The target is a bacterial carrier domain-containing protein, possibly just one domain of it.

Target sequence: MGTEDKRVLELVAKVARKDVAAVSPDLRIAEDLGVKSVGRIELAALLEDELGVEIGNFEMRKPKTVREVIGLVNSKL

Starting nanobody (VHH), numbered sequentially along the chain: QVQLQQSGGGLVQAGGSLRLSCAASGRTGSITLVGWFRQAPGKEREFVGGIDTILDTTTYADSVRGRFTISRDDAKATVYLQMNSLKPEDTAVYYCATSNTGTVSSIDDDNGIWGQGTQVTVSS

Folding the sequences together gives this model.
């Protein structure tokens, strides 16, 4: 697990309003977790604030799964 | 971006062992799946085994289960394929690949970053 993977999972869980234990890398952001346009904006802001990364609006719309969000964040650390 | 450098192949007698290495450079923190594949002459490339670095799980093709083991050294950004009890039918060019989408067995030319390949030849 990458250095910040656990924190990314926690932030995804927070936005999705789910227990972090229920958030798997293979889950789809919209279809499985219910995180859509407004939630993706919120997630990007939390990731930027807590991890010090910069995520563009177009970048945060591309990940389909939690794994892809983790990969995006880790590419910027 | 990530680059993969492979090493460790060669010629070995049946029943022998080899360890292949797949060393990543660049933004290695972004790697979440690493798979091993092989391609024998005249055959399609096939999945051998892989590791999911988020779930910390390994998966193996039936043909190598019990003989091959995947491990990693995070400090060196390197994944290893330990091949034991080698058979002539294991002869192939072995590739490592990484992806952040799909499953480790579904890594392909479109979604993956691939190493250069390492020849393994098992003589009888």
């Amino acid at each position: 697990m990458g250095t910040e993977d656990k924190r990314v999972l926690e932030l995804v869980a927070k936005v999705a309003r789910k227990d972090v234990a229920a958030v798997s890398p293979d889950l789809r952001i919209a279809e499985d977790l219910g995180v859509k346009s407004v939630g993706r904006i919120e997630l990007a802001a939390l990731l930027e604030d807590e991890l010090g990364v910069e995520i563009g609006n177009f970048e945060m719309r591309k990940p389909k799964t939690v794994r892809e969000v983790i990969g995006l964040v880790n590419s910027k650390l | 971006q990530v680059q993969l450098q492979q090493s460790g192949g060669g010629l070995v007698q049946a029943g022998g062992s080899l360890r292949l290495s797949c060393a990543a450079s660049g933004r290695t923190g972004s790697i979440t799946l690493v798979g091993w594949f092989r391609q024998a002459p005249g055959k399609e490339r096939e999945f051998v085994g892989g590791i999911d670095t988020i779930l910390d799980t390994t998966t193996y093709a039936d043909s190598v289960r019990g003989r091959f083991t995947i491990s990693r050294d995070d400090a060196k950004a390197t994944v290893y394929l330990q091949m034991n009890s080698l058979k002539p039918e294991d002869t192939a060019v072995y590739y490592c690949a990484t992806s952040n989408t799909g499953t480790v067995s579904s890594i392909d030319d479109d979604n993956g970053i691939w190493g250069q390949g390492t020849q393994v030849t098992v003589s009888s």

All structures and binding effects here are model predictions, and experiments might show something different.

Round 1. What does the nanobody make of D52→Y + T101→Y, in CDR2 and CDR3?

Result: Predicted affinity is lower than for the starting design. Binder D52 forms a salt bridge with target R67, despite sitting near the like-charged target D26, and binder T101 hydrogen-bonds to and rests against target E68. Two bulky, neutral rings may suit neither spot, but the variant has no reliable pose to confirm this.

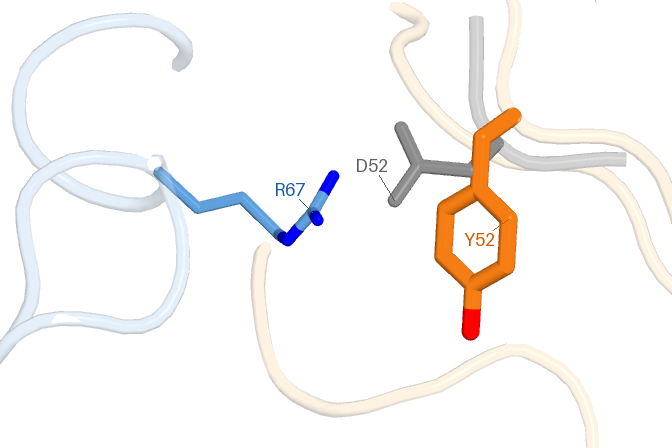
D52→Y is overlaid on the earlier pose near target R67, with the old side chain gray, the new one orange and the target blue. Only one of the repeated predictions is pictured each time, with dashes for its possible hydrogen bonds; only those that persist from model to model count as bonds in the text.

Round 2. How does D52→E + N100→A fare?

Result: It scores below the starting design and cannot be placed with confidence. Glutamate keeps the negative charge but reaches farther, which could misalign it with target R67 or bring it nearer target D26. Alanine removes the CDR3 amide that grazes target R67, E68 and G71.

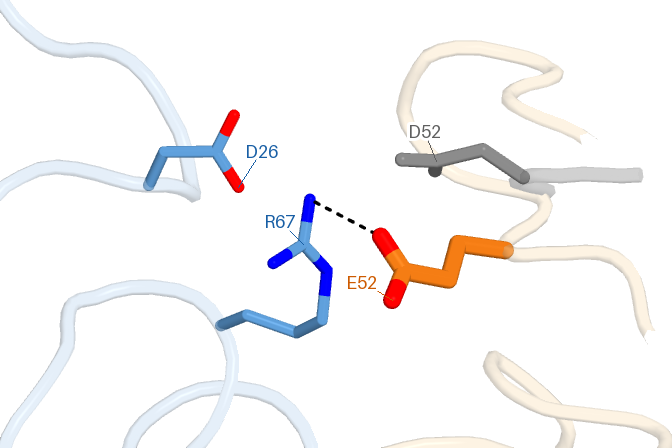
D52→E is shown with target D26 and R67.

Round 3. What follows from T32→N + L55→G, in CDR1 and CDR2?

Result: Predicted affinity drops, and the binding geometry is uncertain. Binder T32 only brushes target R67 and I70, while binder L55 lies against target P25. Glycine leaves no side chain to cover that nonpolar ring, a plausible cost, though the asparagine may also contribute.

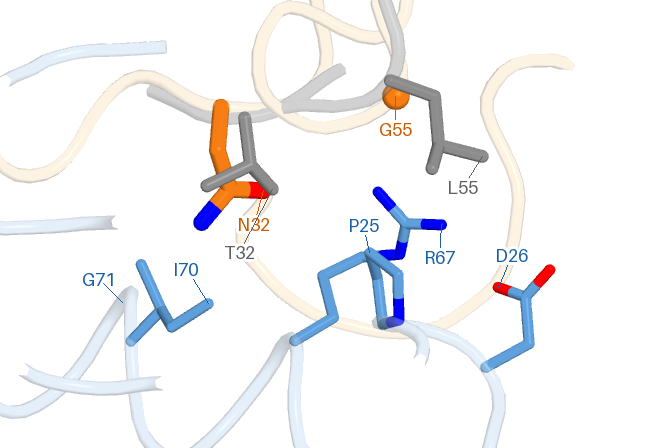
T32→N + L55→G appears with target P25, D26, R67, I70 and G71.

Round 4. Where does L33→G + G102→P land?

Result: It scores below the starting design, with no dependable pose. Binder L33 leans on target R67, which binder G102 touches lightly. Glycine gives up that packing and loosens CDR1, while proline restricts the CDR3 backbone, so either could disturb the fit around the arginine.

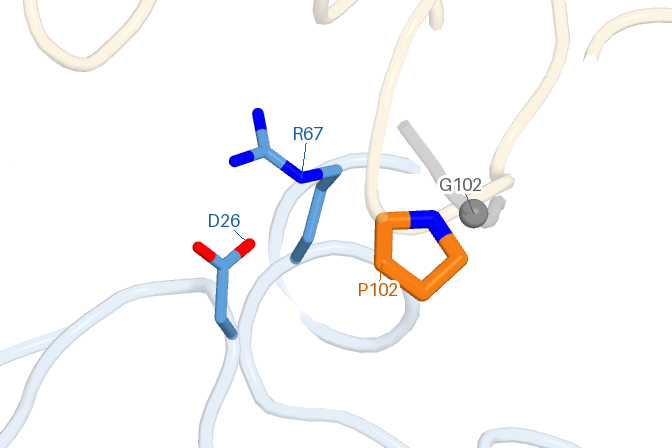
G102→P is drawn beside target D26 and R67.

Round 5. What happens with T101→I + G102→D, both in CDR3?

Result: Predicted affinity is lower, and the model settles on no clear arrangement. Isoleucine lacks the hydroxyl that binder T101 offers target E68. An aspartate at 102 could in principle pair with target R67, but the acidic target E68 is nearby and might repel it.

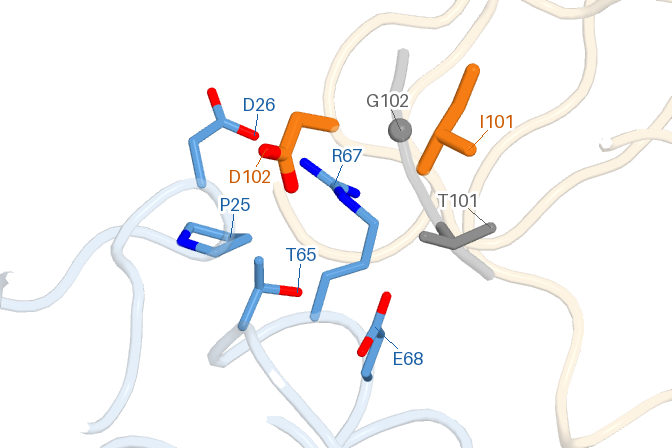
T101→I + G102→D is shown with target P25, D26, T65, R67 and E68.

Round 6. How does the design respond to S30→G + N100→T?

Result: The variant scores below the starting design. Binder S30 rests on target S75, a small contact that glycine may not maintain, and threonine shortens the reach of binder position 100 toward the target helix. With the new pose unresolved, neither explanation can be checked.

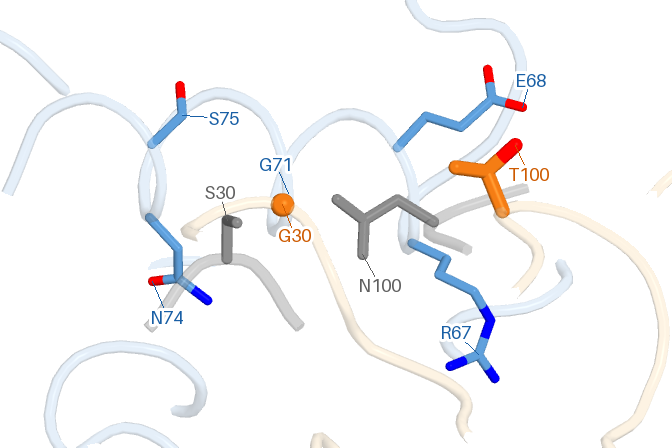
S30→G + N100→T appears with target R67, E68, G71, N74 and S75.

Round 7. What about D52→Q + T101→Y?

Result: Predicted affinity falls, and placement is unreliable. Glutamine eases any repulsion from target D26 but cannot form the salt bridge to target R67. The tyrosine facing target E68 is shared with round 1, so it could account for both outcomes.

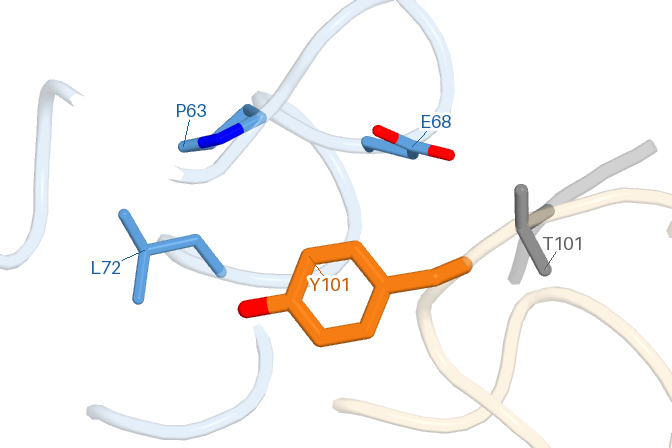
T101→Y is drawn with target P63, E68 and L72.

Round 8. What is the effect of I54→R + L55→E in CDR2?

Result: This pair scores below the starting design and yields no trustworthy complex. Binder I54 nestles against target P25, R67 and I70, with binder L55 also on P25. Charged groups probably suit this largely nonpolar patch poorly, and the new arginine would sit near the target's own R67.

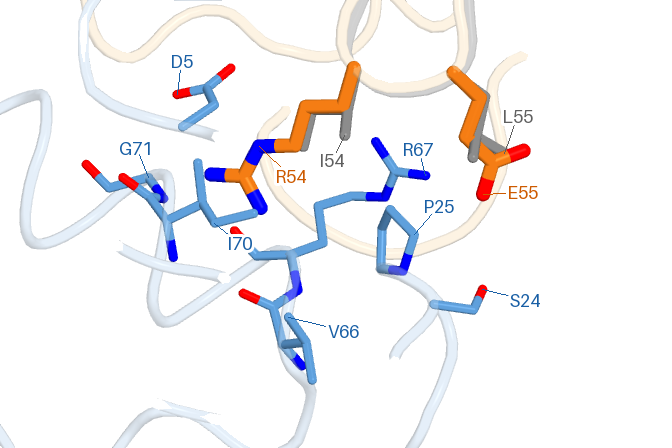
I54→R + L55→E is overlaid on the earlier pose among target D5, S24, P25, V66, R67, I70 and G71.

Round 9. How does S30→P + T101→V turn out?

Result: Predicted affinity is lower, with the pose left in doubt. Valine matches threonine's shape but cannot hydrogen-bond to target E68. Proline, replacing the serine against target S75, may bend CDR1 where binder G29 makes a backbone hydrogen bond to target N74.

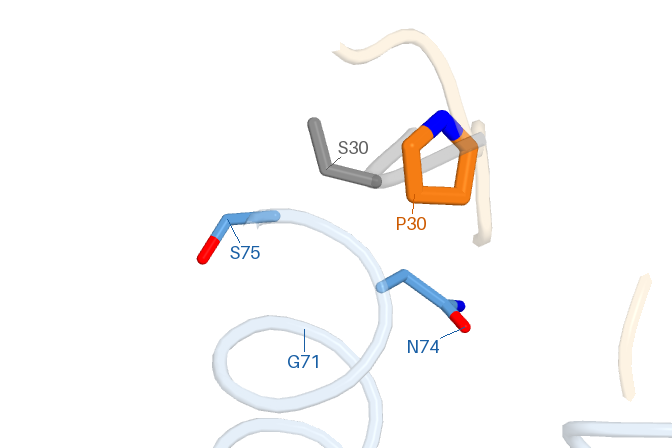
S30→P is shown near target G71, N74 and S75.

Round 10. What comes of L33→G + L55→F?

Result: The design scores below the starting one and finds no convincing position. As in round 4, glycine removes the side chain lying on target R67. Aromatic rings often stack well on proline, but any benefit from phenylalanine at target P25 cannot be separated from that loss.

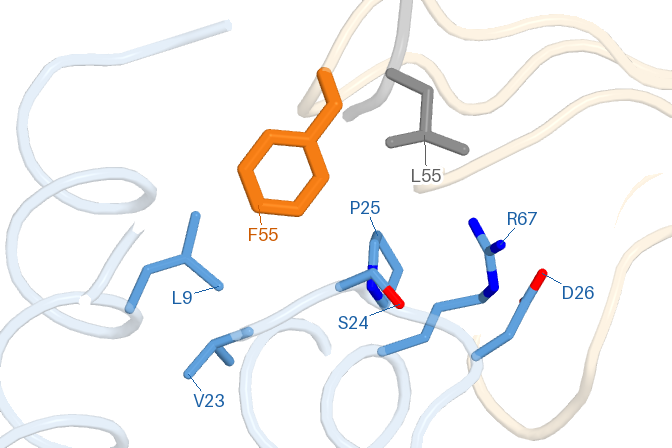
L55→F appears with target L9, V23, S24, P25, D26 and R67.

Round 11. Does L55→H + T101→K shift the prediction?

Result: Predicted affinity goes down, and the docking is uncertain. Histidine brings a polar ring to the nonpolar contact with target P25. Lysine looks like a natural partner for target E68, yet it is much longer than the threonine bonded there, and opposite charges alone do not ensure a fit.

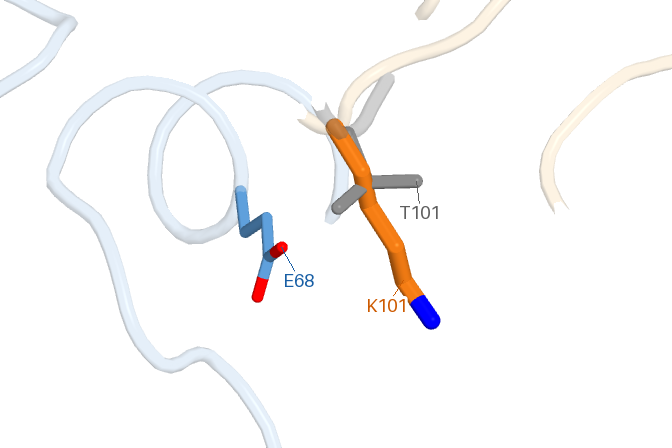
T101→K is drawn beside target E68.

Round 12. How does R27→Y + L33→E, within CDR1, compare?

Result: It scores below the starting design, without a well-defined pose. Binder R27 hydrogen-bonds to the backbone of target S75, a link tyrosine may not reproduce. Glutamate at 33 could attract target R67, but it also adds negative charge to a region already holding binder D52 and target D26.

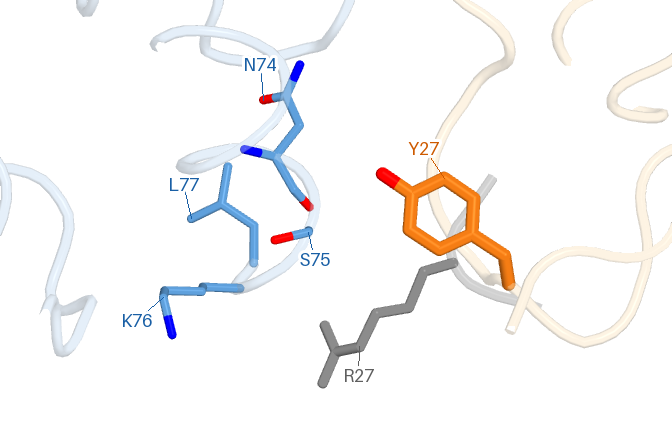
R27→Y is overlaid on the earlier pose by target N74, S75, K76 and L77.

Round 13. What does D52→N + N100→D do?

Result: Predicted affinity is lower, and no orientation is reliable. The pair effectively moves a negative charge from CDR2 to CDR3. That gives up the existing salt bridge with target R67 and places an acid near target E68, and either could be costly.

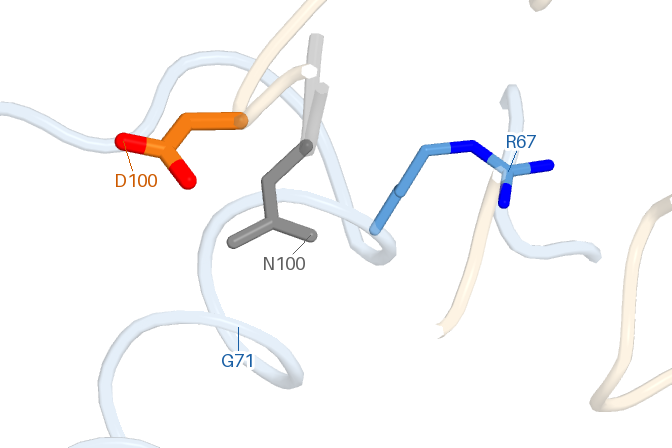
N100→D is overlaid on the earlier pose with target R67 and G71.

Round 14. Where does I54→V + T101→D leave the design?

Result: It scores below the starting design, and its placement is unclear. Valine has one carbon fewer to fill the space among target P25, R67 and I70. Aspartate replaces a hydrogen-bond donor to target E68 with a like charge, which probably repels it.

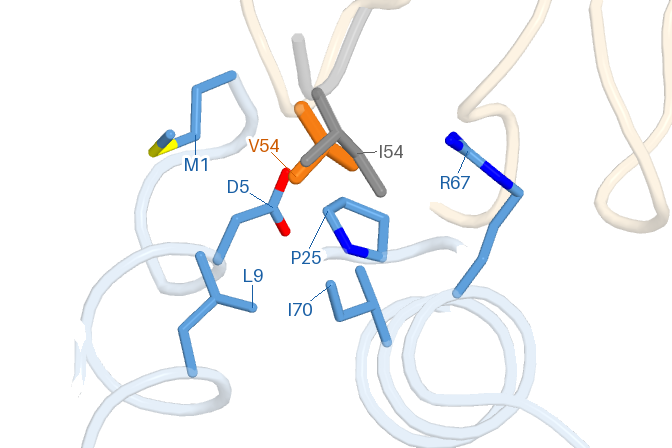
I54→V is shown among target M1, D5, L9, P25, R67 and I70.

Round 15. What happens with L55→V + N100→Q?

Result: Predicted affinity is higher, and both substitutions carry forward into the best design so far. Binder V55 still covers target P25, while binder Q100 grazes target R67 and G71 but no longer E68. The larger change is in CDR1, which gains backbone-to-backbone hydrogen bonds from binder T28 and I31 to target M1, and from binder G29 to target G2. These may underlie the gain, though the local contacts do not explain how either substitution brings them about.

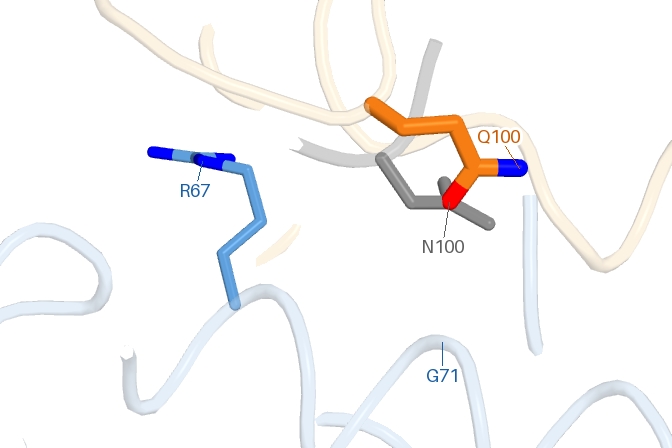
N100→Q is drawn with target R67 and G71.

Round 16. On this new background, how does S30→G + T53→V fare?

Result: It scores far below the best design so far and has no credible pose. Binder S30 now brushes target M1, and binder T53 presses against it. Extra flexibility at 30 or the missing hydroxyl at 53 might unsettle the loops around the target's N-terminus.

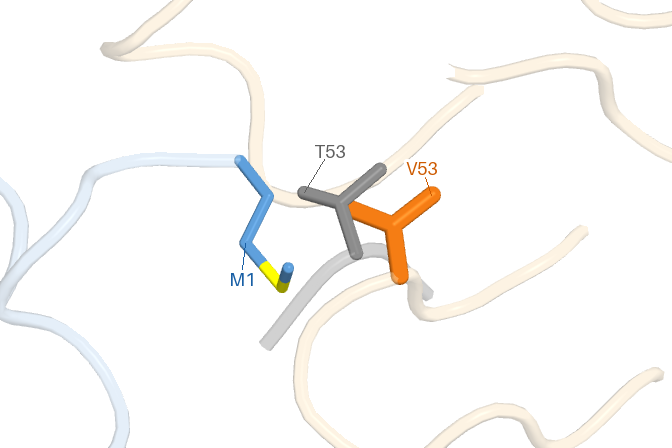
T53→V appears beside target M1.

Round 17. What follows from T28→I + V34→M?

Result: Predicted affinity is much lower, with the geometry unresolved. Binder T28 bonds to target M1 through its backbone, which isoleucine retains, and binder V34 has no consistent target contact. The contacts therefore do not explain the drop; a change in CDR1 shape is one possibility.

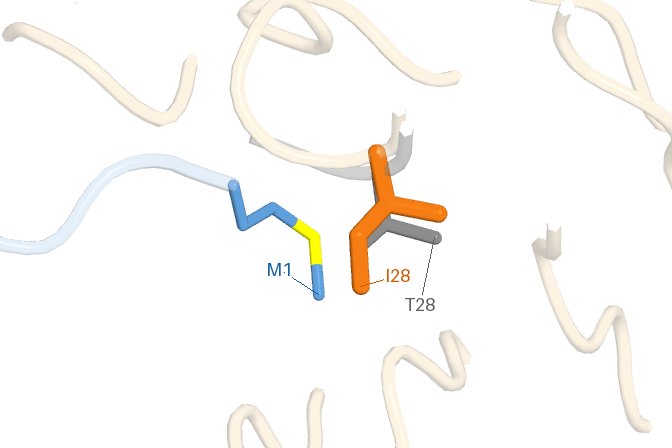
T28→I is overlaid on the earlier pose next to target M1.

Round 18. How does the design take S30→N + I54→H?

Result: The variant scores far below the best design so far and cannot be positioned reliably. Binder I54 now fits among target D5, L9, P25, R67 and I70, where a flat, polar histidine is probably a poor replacement. Asparagine also adds bulk where binder S30 skims target M1.

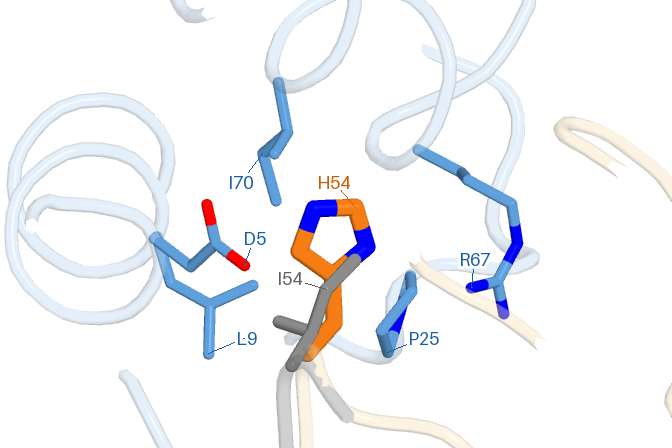
I54→H is shown among target D5, L9, P25, R67 and I70.

Round 19. What is the effect of I31→V + L33→Q?

Result: Predicted affinity is much higher, and both substitutions are kept. Binder V31 retains the backbone hydrogen bond to target M1 but not the packing, and binder framework residue R72 now rests on M1. Binder Q33 lies on target R67 as leucine did, while the backbone bond from binder G29 to target G2 disappears. Valine may give M1 room to settle, and a neutral amide may suit the arginine's polar surroundings, but neither substitution is tested alone.

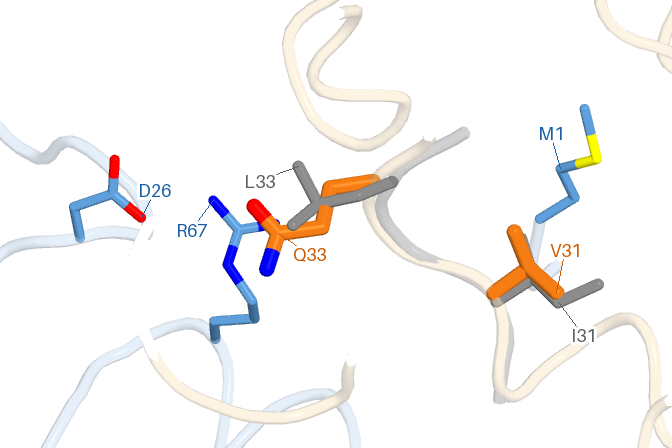
I31→V + L33→Q appears with target M1, D26 and R67.

The best design overall carries I31→V + L33→Q + L55→V + N100→Q. It scores far above the starting design, and its interface is predicted with confidence.

Final sequence: QVQLQQSGGGLVQAGGSLRLSCAASGRTGSVTQVGWFRQAPGKEREFVGGIDTIVDTTTYADSVRGRFTISRDDAKATVYLQMNSLKPEDTAVYYCATSQTGTVSSIDDDNGIWGQGTQVTVSS

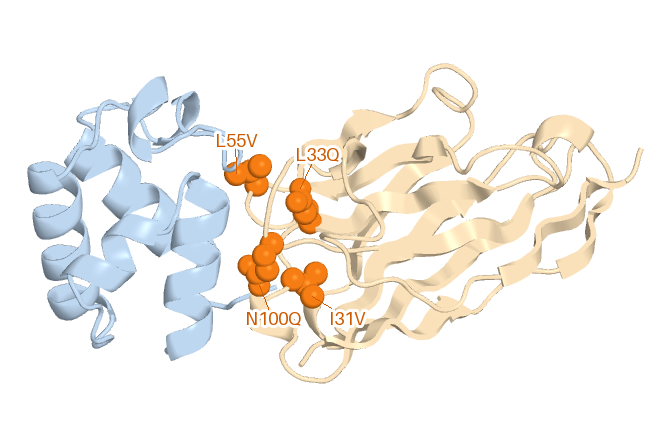
The whole final complex shows the target in pale blue and the binder in pale orange, with side chains that differ from the start as orange spheres.

What does this target want from a binder? The predictions favor surrounding target R67 with an aspartate at binder 52 for a salt bridge, a threonine at 32 for hydrogen bonds, and an uncharged side chain such as glutamine at 33 for packing. Beside it, they favor aliphatic residues: isoleucine at binder 54 in the patch around target L9, P25 and I70, and a compact valine at 55 on target P25.

Target M1 is another modelled anchor, held by the backbones of binder T28 and V31 and by packing from binder T53 and R72. Binder R27 and G29 add hydrogen bonds to target S75 and N74. In CDR3, the favored design has a small threonine at 101 against target E68 and a lightly engaged glutamine at 100.

The predictions argue against charged or polar residues at binder 54 and 55, replacing D52 or T101, adding acids near target E68, and putting glycine or proline into the contact loops. Because every substitution comes in a pair and the lower-scoring variants lack reliable poses, these are inferred preferences, and binding remains untested by experiment.